# Matching a nanobody to a charged and oily surface

A site that mixes exposed charges with hydrophobic side chains sets a binder two tasks: it must cover the oily groups and find partners for any polar groups it buries. Our target, a restriction endonuclease from Hyphomicrobiales, presents such a site. Its D16, R18 and R23 lie on helix close to I9, L11 and L20, with an N-terminal loop alongside.

Target sequence: MFEITGDAIALLNDTDLRALIGRLCEAELRRQGNPVSHVTWGGNQTAKDGGLDVHVALPPGTNVGGFIPRPETGFQVKKPDMPHGEILDEMKADGVVRPVIVDLAKASGAYIIVSSTGSTAFSALKNRKKAMADAVEGVEDASKLALDFYDRNRVVAP

Starting nanobody: DVQLVESGGGLVQPGGSLRLSCAASGDVDRIRFRGWYRQAPGKQRELVATIIGHILILYADSVKGRFTISRDNAKNTVYLQMNSLRPEDTAVYYCNALARINPSDLEDYWGQGTLVTVSS

This is the structural model for those sequences.
């Protein structure tokens, strides 16, 4: 696991933050003995899934946990604050849940929004998770999908 | 284009110290991450330490408290001070830079590597 020094997560732009999340995923997989080639992100633009900023795709049943909660885990990475309405706008296009999220649900995967700014209070985190749950209400297989929100406190302690 | 040149590797006894240097040249203004990776025989290349922008530093758990990454902006050089070296630190150490290639993407650049051998 990496030690993060300096309280600078909030100052990273979207591109740097996405690369950081990718590096953290690679480090976590290496720590677990899993192949890091199963992570795709900015530096792998030609292989990138068009719907996710960082994607971990391991065989079903692979032992994972912590920062990467499921073998199939997708991250959306945003510098700006993500209050309730922004979360809904991110997860839906024209009122319809984005196909990549539906696919993660079918795979019993995880969908995580990372945001480096805004409040880190417990109540803010709770409201953001509620908004994510609301966004997938009515989606087939929604009960199979793990949802989480990583604020900058979670990123510095992966 | 970014060019990276490492120096400072060598043979050292357990408990010893080495300081690696990495000079960057070329399009250095595009660099967002600067760091060190290492690769022992038969293992995947692993991150040792990296500086992101001017303020965020990451260390691998296996080296924290023993290794320190630092930089000299005037020389475009990053250093890795390695203290309390152990046989398991034996590896080829690679300087790395992650540099912007367009507004939303970064690309890795690597040095040629410098061998560090920690031998009892």
């Amino acid at each position: 696991m990496f030690e993060i020094t300096g309280d600078a997560i909030a100052l990273l732009n979207d591109t740097d933050l996405r690369a950081l999340i990718g590096r953290l995923c690679e480090a976590e997989l290496r720590r677990q003995g899993n192949p890091v080639s199963h992570v795709t992100w900015g530096g792998n633009q030609t292989a990138k899934d068009g719907g996710l900023d960082v994607h971990v795709a391991l065989p079903p049943g692979t032992n994972v946990g912590g920062f990467i909660p499921r073998p199939e885990t997708g991250f959306q990475v945003k510098k700006p604050d993500m209050p309730h309405g922004e979360i809904l706008d991110e997860m839906k296009a024209d009122g319809v849940v984005r196909p990549v999220i539906v696919d993660l649900a079918k795979a019993s995967g995880a969908y995580i929004i990372v945001s480096s700014t805004g409040s880190t209070a417990f109540s803010a985190l709770k409201n953001r998770k509620k908004a994510m749950a609301d966004a997938v209400e009515g989606v087939e297989d929604a009960s199979k999908l793990a949802l989480d929100f990583y604020d900058r406190n979670r990123v510095v302690a992966p | 284009d970014v060019q990276l040149v490492e120096s400072g590797g060598g043979l050292v006894q357990p408990g010893g110290s080495l300081r690696l240097s990495c000079a960057a040249s070329g399009d250095v203004d595009r660099i967002r991450f600067r760091g060190w990776y290492r690769q022992a025989p038969g293992k995947q290349r692993e991150l040792v330490a990296t500086i992101i922008g001017h303020i965020l530093i990451l260390y691998a758990d296996s080296v924290k408290g023993r290794f320190t990454i630092s930089r000299d902006n005037a020389k475009n050089t990053v250093y890795l001070q390695m203290n309390s070296l152990r046989p398991e630190d034996t590896a080829v150490y690679y300087c790395n830079a992650l540099a912007r290639i367009n507004p939303s993407d970064l690309e890795d650049y690597w040095g040629q590597g410098t061998l560090v051998t920690v031998s009892s």

Numbering runs sequentially along each chain, without an antibody numbering scheme. All structures and outcomes here are computed predictions, and real binding may differ. Each design is made from the current lead and compared with it. Substitutions are always in the binder.

## The polar face around target T15 and D16

We begin in CDR3 with R100->S + S104->T. Binder R100 grazes target N13 and T15, while S104 makes a backbone hydrogen bond with target R18. The design is predicted to bind far worse and has no reliable pose, so new contacts cannot be read. The long arginine may support the loop, though two simultaneous changes leave the cause open.

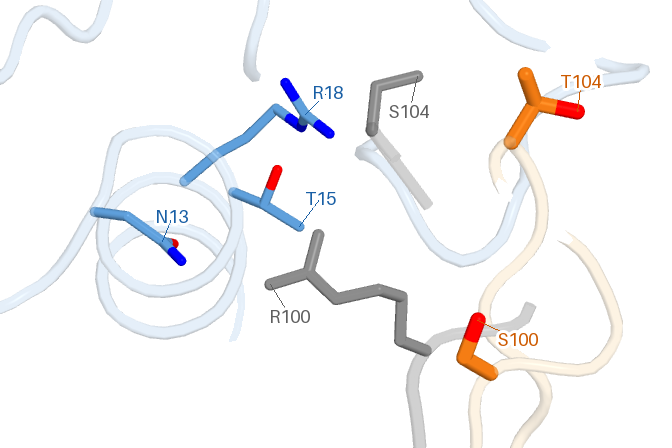
R100->S + S104->T on the earlier pose near target N13, T15 and R18, with old side chains gray, new ones orange and target residues blue. Throughout, dashed lines are the polar contacts of just the one model drawn; the discussion ignores those that don't recur across predictions.

R32->M + L58->V alters two loops. In CDR1, R32 rests against target D16 and forms a salt bridge with it; in CDR2, L58 contacts target I4. Predicted binding is much worse, with no convincing placement. Methionine cannot pair with a carboxylate and valine has less reach than leucine, so either could be responsible.

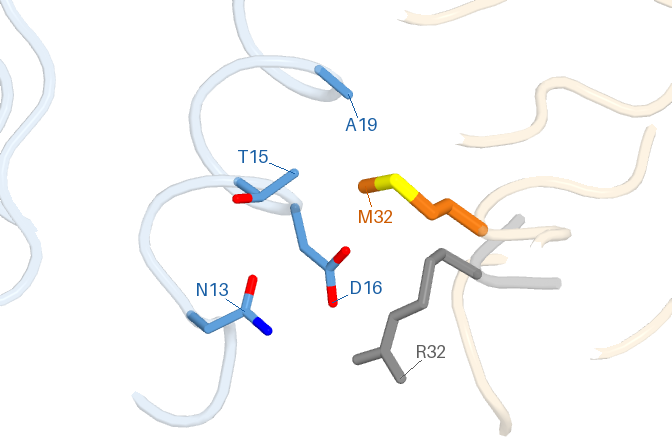
R32->M near target N13, T15, D16 and A19.

In N96->T + S104->G, both in CDR3, the asparagine only brushes target R23 and the serine has its backbone bond to target R18. This design too is predicted to bind far worse, and its position is uncertain. Glycine may loosen the loop, while threonine may fall short of the arginine.

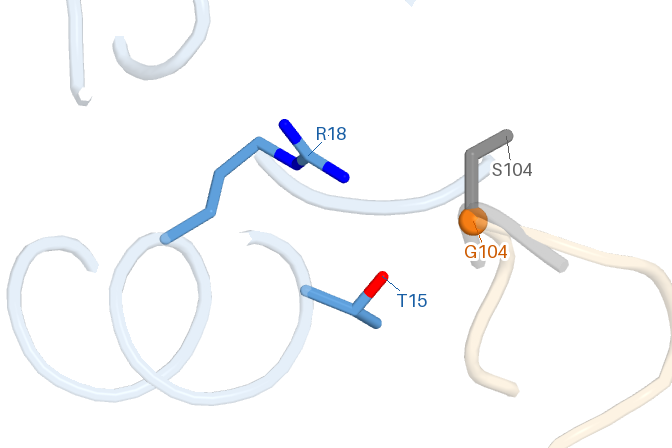
S104->G beside target T15 and R18.

R32->K + S104->K puts lysines at the binder positions that meet target D16 and R18. The model expects much worse binding and cannot settle on a complex. Lysine keeps the charge at 32 but lacks arginine's flat, multi-donor head, and at 104 it may be repelled by target R18.

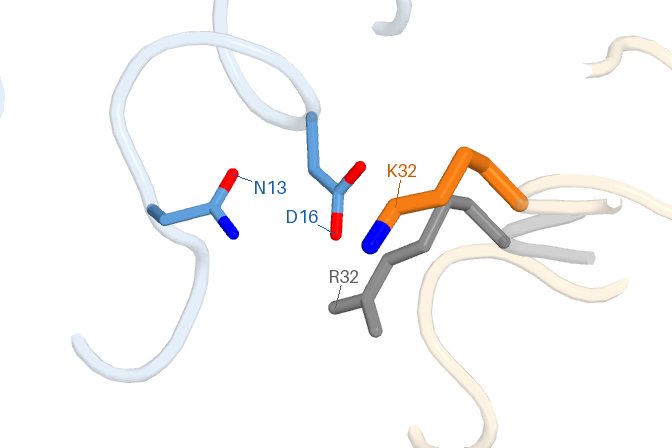
R32->K near target N13 and D16.

The starting nanobody remains the current lead.

## The target's N-terminal segment and neighboring helices

I57->R + Y59->A changes two CDR2 residues with light contacts: I57 to target E3 and I4, and Y59 to target M1 and F2. Binding is predicted to be far worse, and no dependable pose emerges. Such faint contacts explain little, although both residues might help shape the binder's own surface.

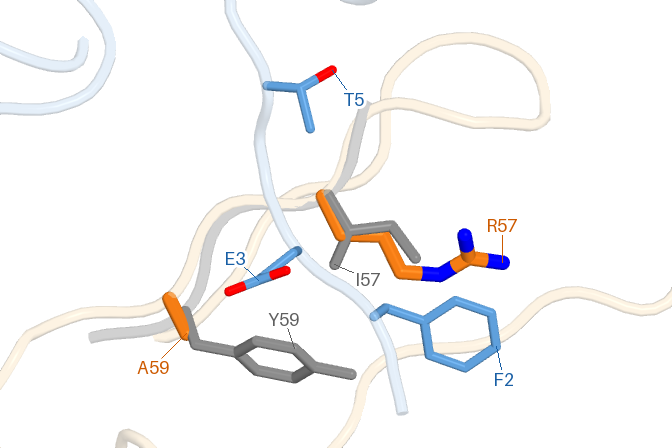
I57->R + Y59->A beside target F2, E3 and T5.

Y59->M + D108->Y replaces that same tyrosine along with the CDR3 aspartate that forms a salt bridge with target R23. The pair is predicted to bind much worse, leaving the docking unresolved. Losing the charge partner is a plausible cause, but this design cannot separate it from the change at 59.

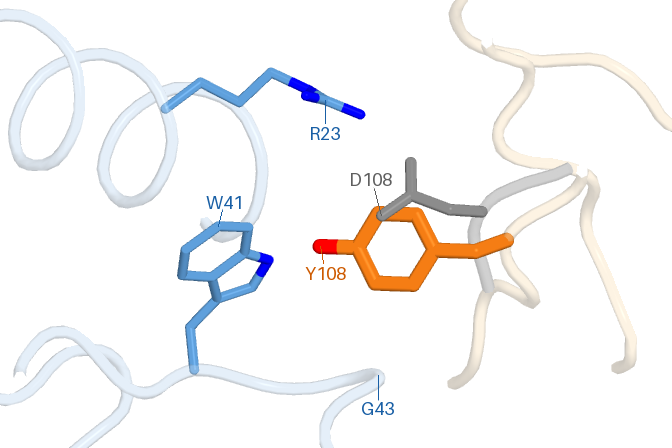
D108->Y near target R23, W41 and G43.

R32->K + Y59->H is chemically conservative, keeping a positive charge opposite target D16 and a ring by target M1 and F2. The prediction is far worse binding, without a trustworthy complex. Preserving charge and aromaticity is evidently insufficient, perhaps because the shape of one or both residues matters.

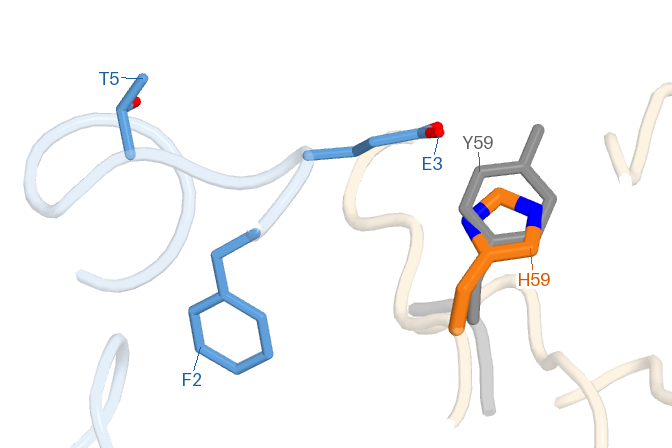
Y59->H beside target F2, E3 and T5.

Next comes L56->I + L98->R. CDR2's L56 nestles against target I4 and I9, and CDR3's L98 lies against target R23. Much worse binding is predicted, and the model finds no clear placement. An arginine at 98 could repel target R23, while isoleucine's branch near the backbone could fit poorly at 56.

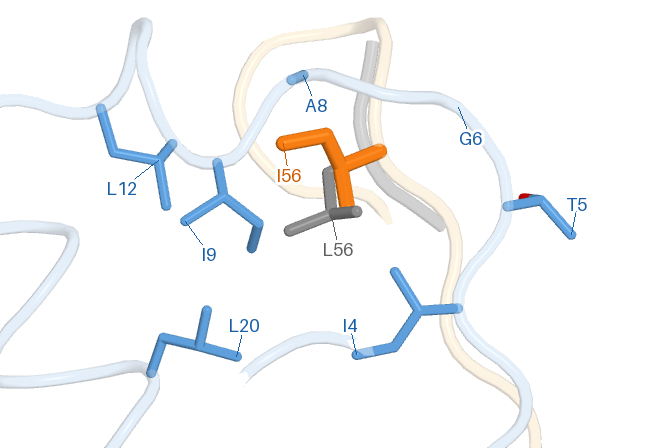
L56->I on the earlier pose, among target I4, A8, I9, L12 and L20.

I52->L + L58->F keeps both CDR2 positions hydrophobic. Binder I52 skims target L12 and L20, and L58 leans on target I4. The design is predicted to bind far worse, with its orientation in doubt. A rigid phenyl ring or a shifted methyl branch may disturb the fit even though the surface stays oily.

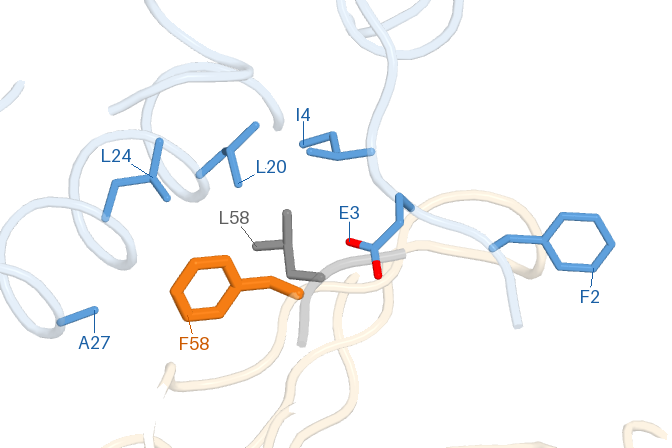
L58->F near target F2, I4, L20 and L24.

With F33->L + L56->T, two contact residues shrink. CDR1's F33 covers target D16, A19 and L20, and L56 meets target I4 and I9. Predicted binding is again much worse, and no credible pose remains. Leucine covers less helix, and threonine brings a hydroxyl to a nonpolar patch; both are possible costs.

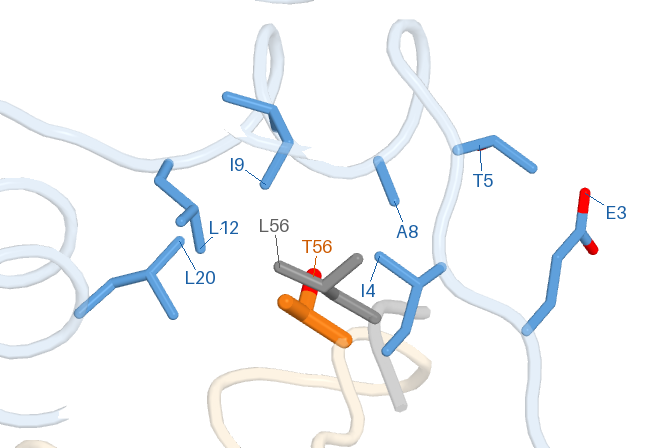
L56->T among target I4, A8, I9, L12 and L20.

None of these substitutions is carried forward. That such varied changes all unsettle the complex suggests a fragile starting pose, so we should be cautious about blaming individual residues.

## In and around the contact loops

G53->A + S104->T adds a methyl group at each position. CDR2's G53 has no consistent target contact, and S104 has its backbone bond to target R18. This design is predicted to bind better and becomes the current lead.

Binder A53 now lightly touches target L12 and D16, T104 makes backbone hydrogen bonds with both target T15 and R18, and binder I52 settles against target L12. The methyls may steady the loops or fill small gaps, though neither can be credited alone. Since T104 is acceptable here, the earlier loss with R100->S + S104->T may owe more to removing R100.

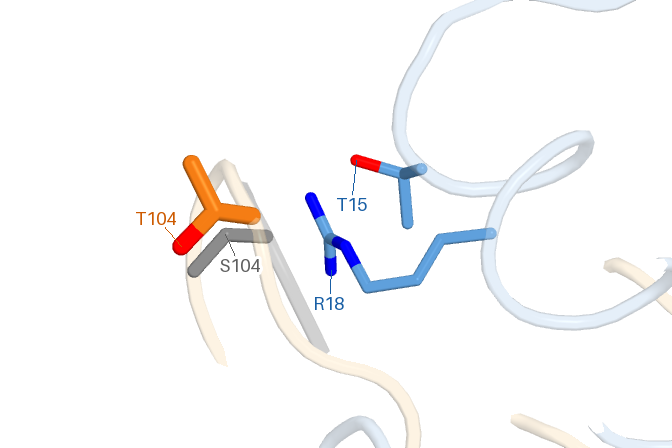
S104->T beside target T15 and R18.

V28->T changes a CDR1 residue that makes no regular contact with the target. The design is predicted to bind about as well as the current lead and is not kept. Threonine also stays clear of the target, and its similar shape probably leaves the loop undisturbed.

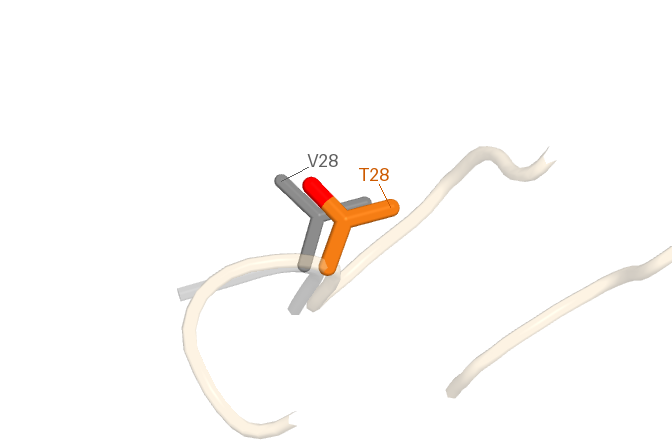
V28->T, with no target residue close enough to be drawn.

Consider L58->G + N96->L. In the current lead, L58 contacts target F2 and N96 hydrogen bonds to target R23. The model predicts far worse binding and cannot place the nanobody with confidence. Glycine removes the side chain at 58 and leucine cannot accept the hydrogen bond at 96, so either loss might explain the result.

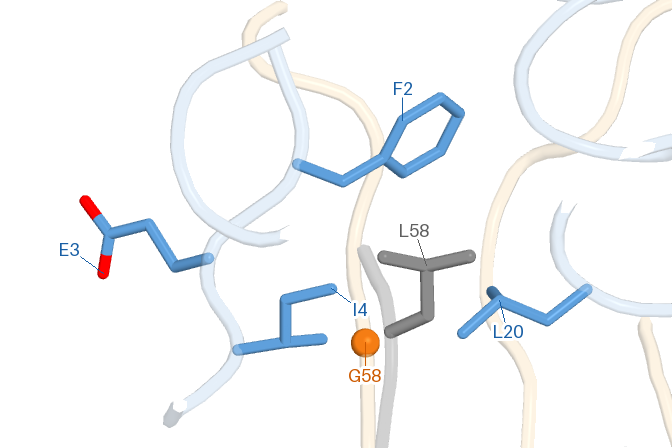
L58->G on the earlier pose, near target F2, E3, I4 and L20.

R34->L replaces a CDR1 arginine that has no lasting contact with the target. Better binding is predicted, and this becomes the current lead. L34 has no lasting contact either, but binder I57 now presses against target F2. The benefit belongs to this single substitution and appears indirect: leucine may improve the binder's own packing, or remove positive charge unfavorable to an arginine-rich site. The contacts do not decide between these ideas.

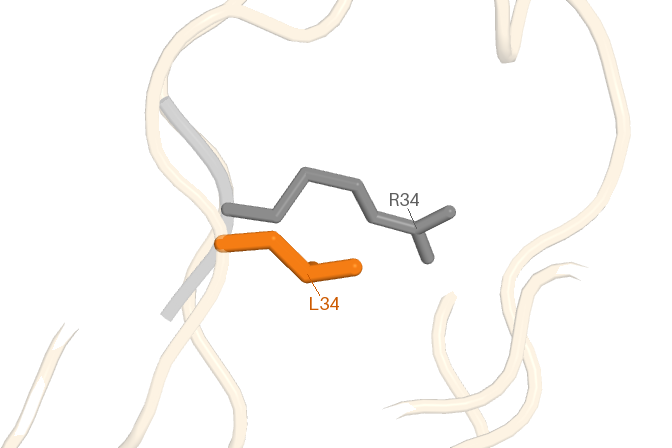
R34->L, with no target residue near enough to be shown.

## Target R23 and the hydrophobic flank

D108->W changes only the binder's salt-bridge partner for target R23. It is predicted to bind far worse, with no well-defined complex. Here the loss can be assigned to position 108. Like the earlier tyrosine, tryptophan removes the negative charge and adds bulk, suggesting that an aromatic ring is a poor replacement for this carboxylate.

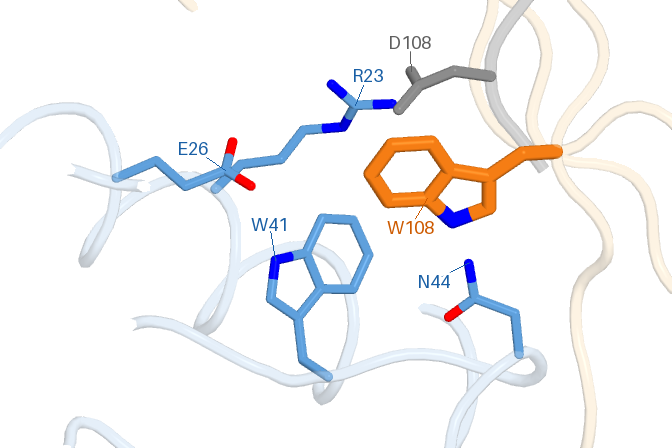
D108->W near target R23, E26, W41 and N44.

I55->V + I57->V trims one carbon from each of two CDR2 residues. Binder I55 sits against target A8 and L11, and I57 against target M1 and F2. Predicted binding is essentially unchanged, and the current lead stays. V55 no longer holds a consistent contact, while V57 just reaches target E3 and I4. The original contacts probably contribute little, at least while both positions stay hydrophobic.

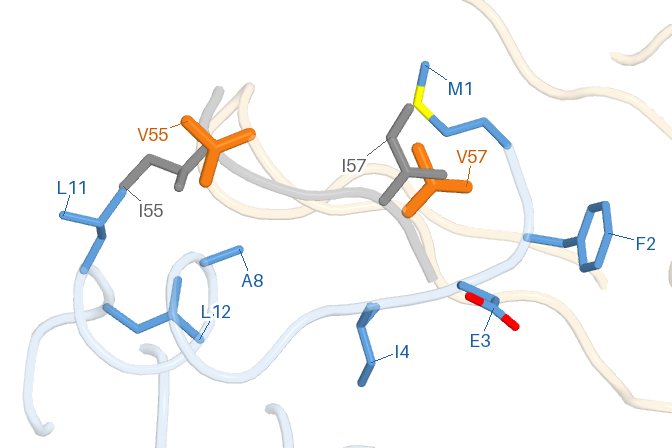
I55->V + I57->V near target M1, F2, E3, I4, A8 and L11.

I55->V + T104->S shortens the residue touching target A8 and L11 and restores serine at the backbone bond to target R18. The design is predicted to bind much like the current lead and is not adopted. V55 again loses contact, whereas S104 keeps the bond. Threonine's methyl therefore seems dispensable in this background, which hints, without proving it, that G53->A mattered more in the earlier pair.

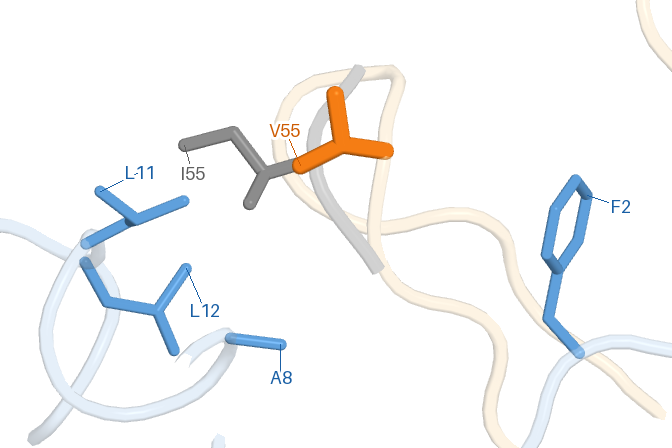
I55->V near target F2, A8, L11 and L12.

L98->F + L106->F enlarges two CDR3 leucines. L98 lies against target R23 and W41, and L106 against target T15. This design is predicted to bind worse, so the current lead stands.

F98 keeps the same partners, and F106 extends to target A19 and W41. Binder L47 and L58 gain contact with target F2, and binder Y59 forms a backbone-to-backbone hydrogen bond with target E3. However, binder F33 loses its packing against target D16, binder Y37 loses its packing against target R23, and binder Q44 loses its hydrogen bond to the backbone of target N34. The larger rings may shift the nanobody, trading established contacts for less useful ones.

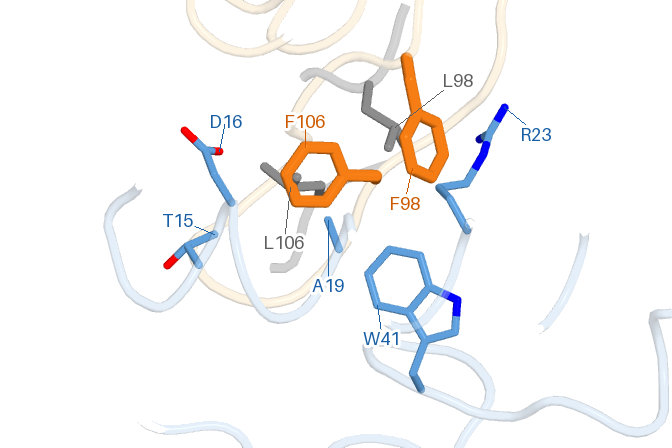
L98->F + L106->F near target T15, D16, A19, R23 and W41.

## What this target wants

The best design carries R34->L + G53->A + S104->T. It is predicted to bind far better than the starting nanobody, with moderate confidence in the modelled interface.

Final nanobody: DVQLVESGGGLVQPGGSLRLSCAASGDVDRIRFLGWYRQAPGKQRELVATIIAHILILYADSVKGRFTISRDNAKNTVYLQMNSLRPEDTAVYYCNALARINPTDLEDYWGQGTLVTVSS

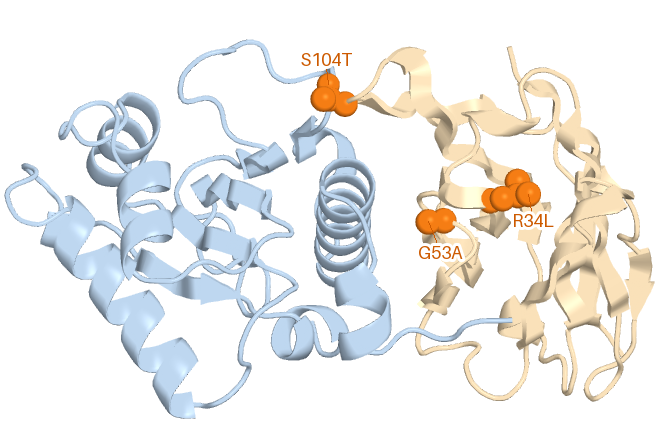
The whole final complex, with the target pale blue, the binder pale orange and side chains that differ from the start as orange spheres.

The predictions favor complementary partners for the target's charges. Target R23 is surrounded by a salt bridge from binder D108, hydrogen bonds from Y37 and N96, and packing from L98. Target D16 pairs with binder R32, beside the F33 ring that also covers target A19 and L20. Of these binder residues, only D108 is tested alone. The untested framework contributes too, with binder E46 pairing with target R30 and binder Q44 bonding to the backbone of target N34 and V36.

On the hydrophobic side, the predictions favor keeping leucine at binder 56, against target I4, A8, I9 and L12, and at 58, against target I4 and L24. Binder positions 55 and 57 accept either isoleucine or valine. Serine or threonine suits binder 104, where the link to target R18 involves backbone. Leucine at binder 34 helps without touching the target, and alanine at 53 is worth retaining.

The predictions argue against an aromatic ring at binder 108 and against enlarging 98 and 106 together. Evidence from paired substitutions also advises caution about replacing binder R32, Y59 or R100, stripping hydrophobic side chains from the contact surface, or putting positive charge opposite target R18 and R23.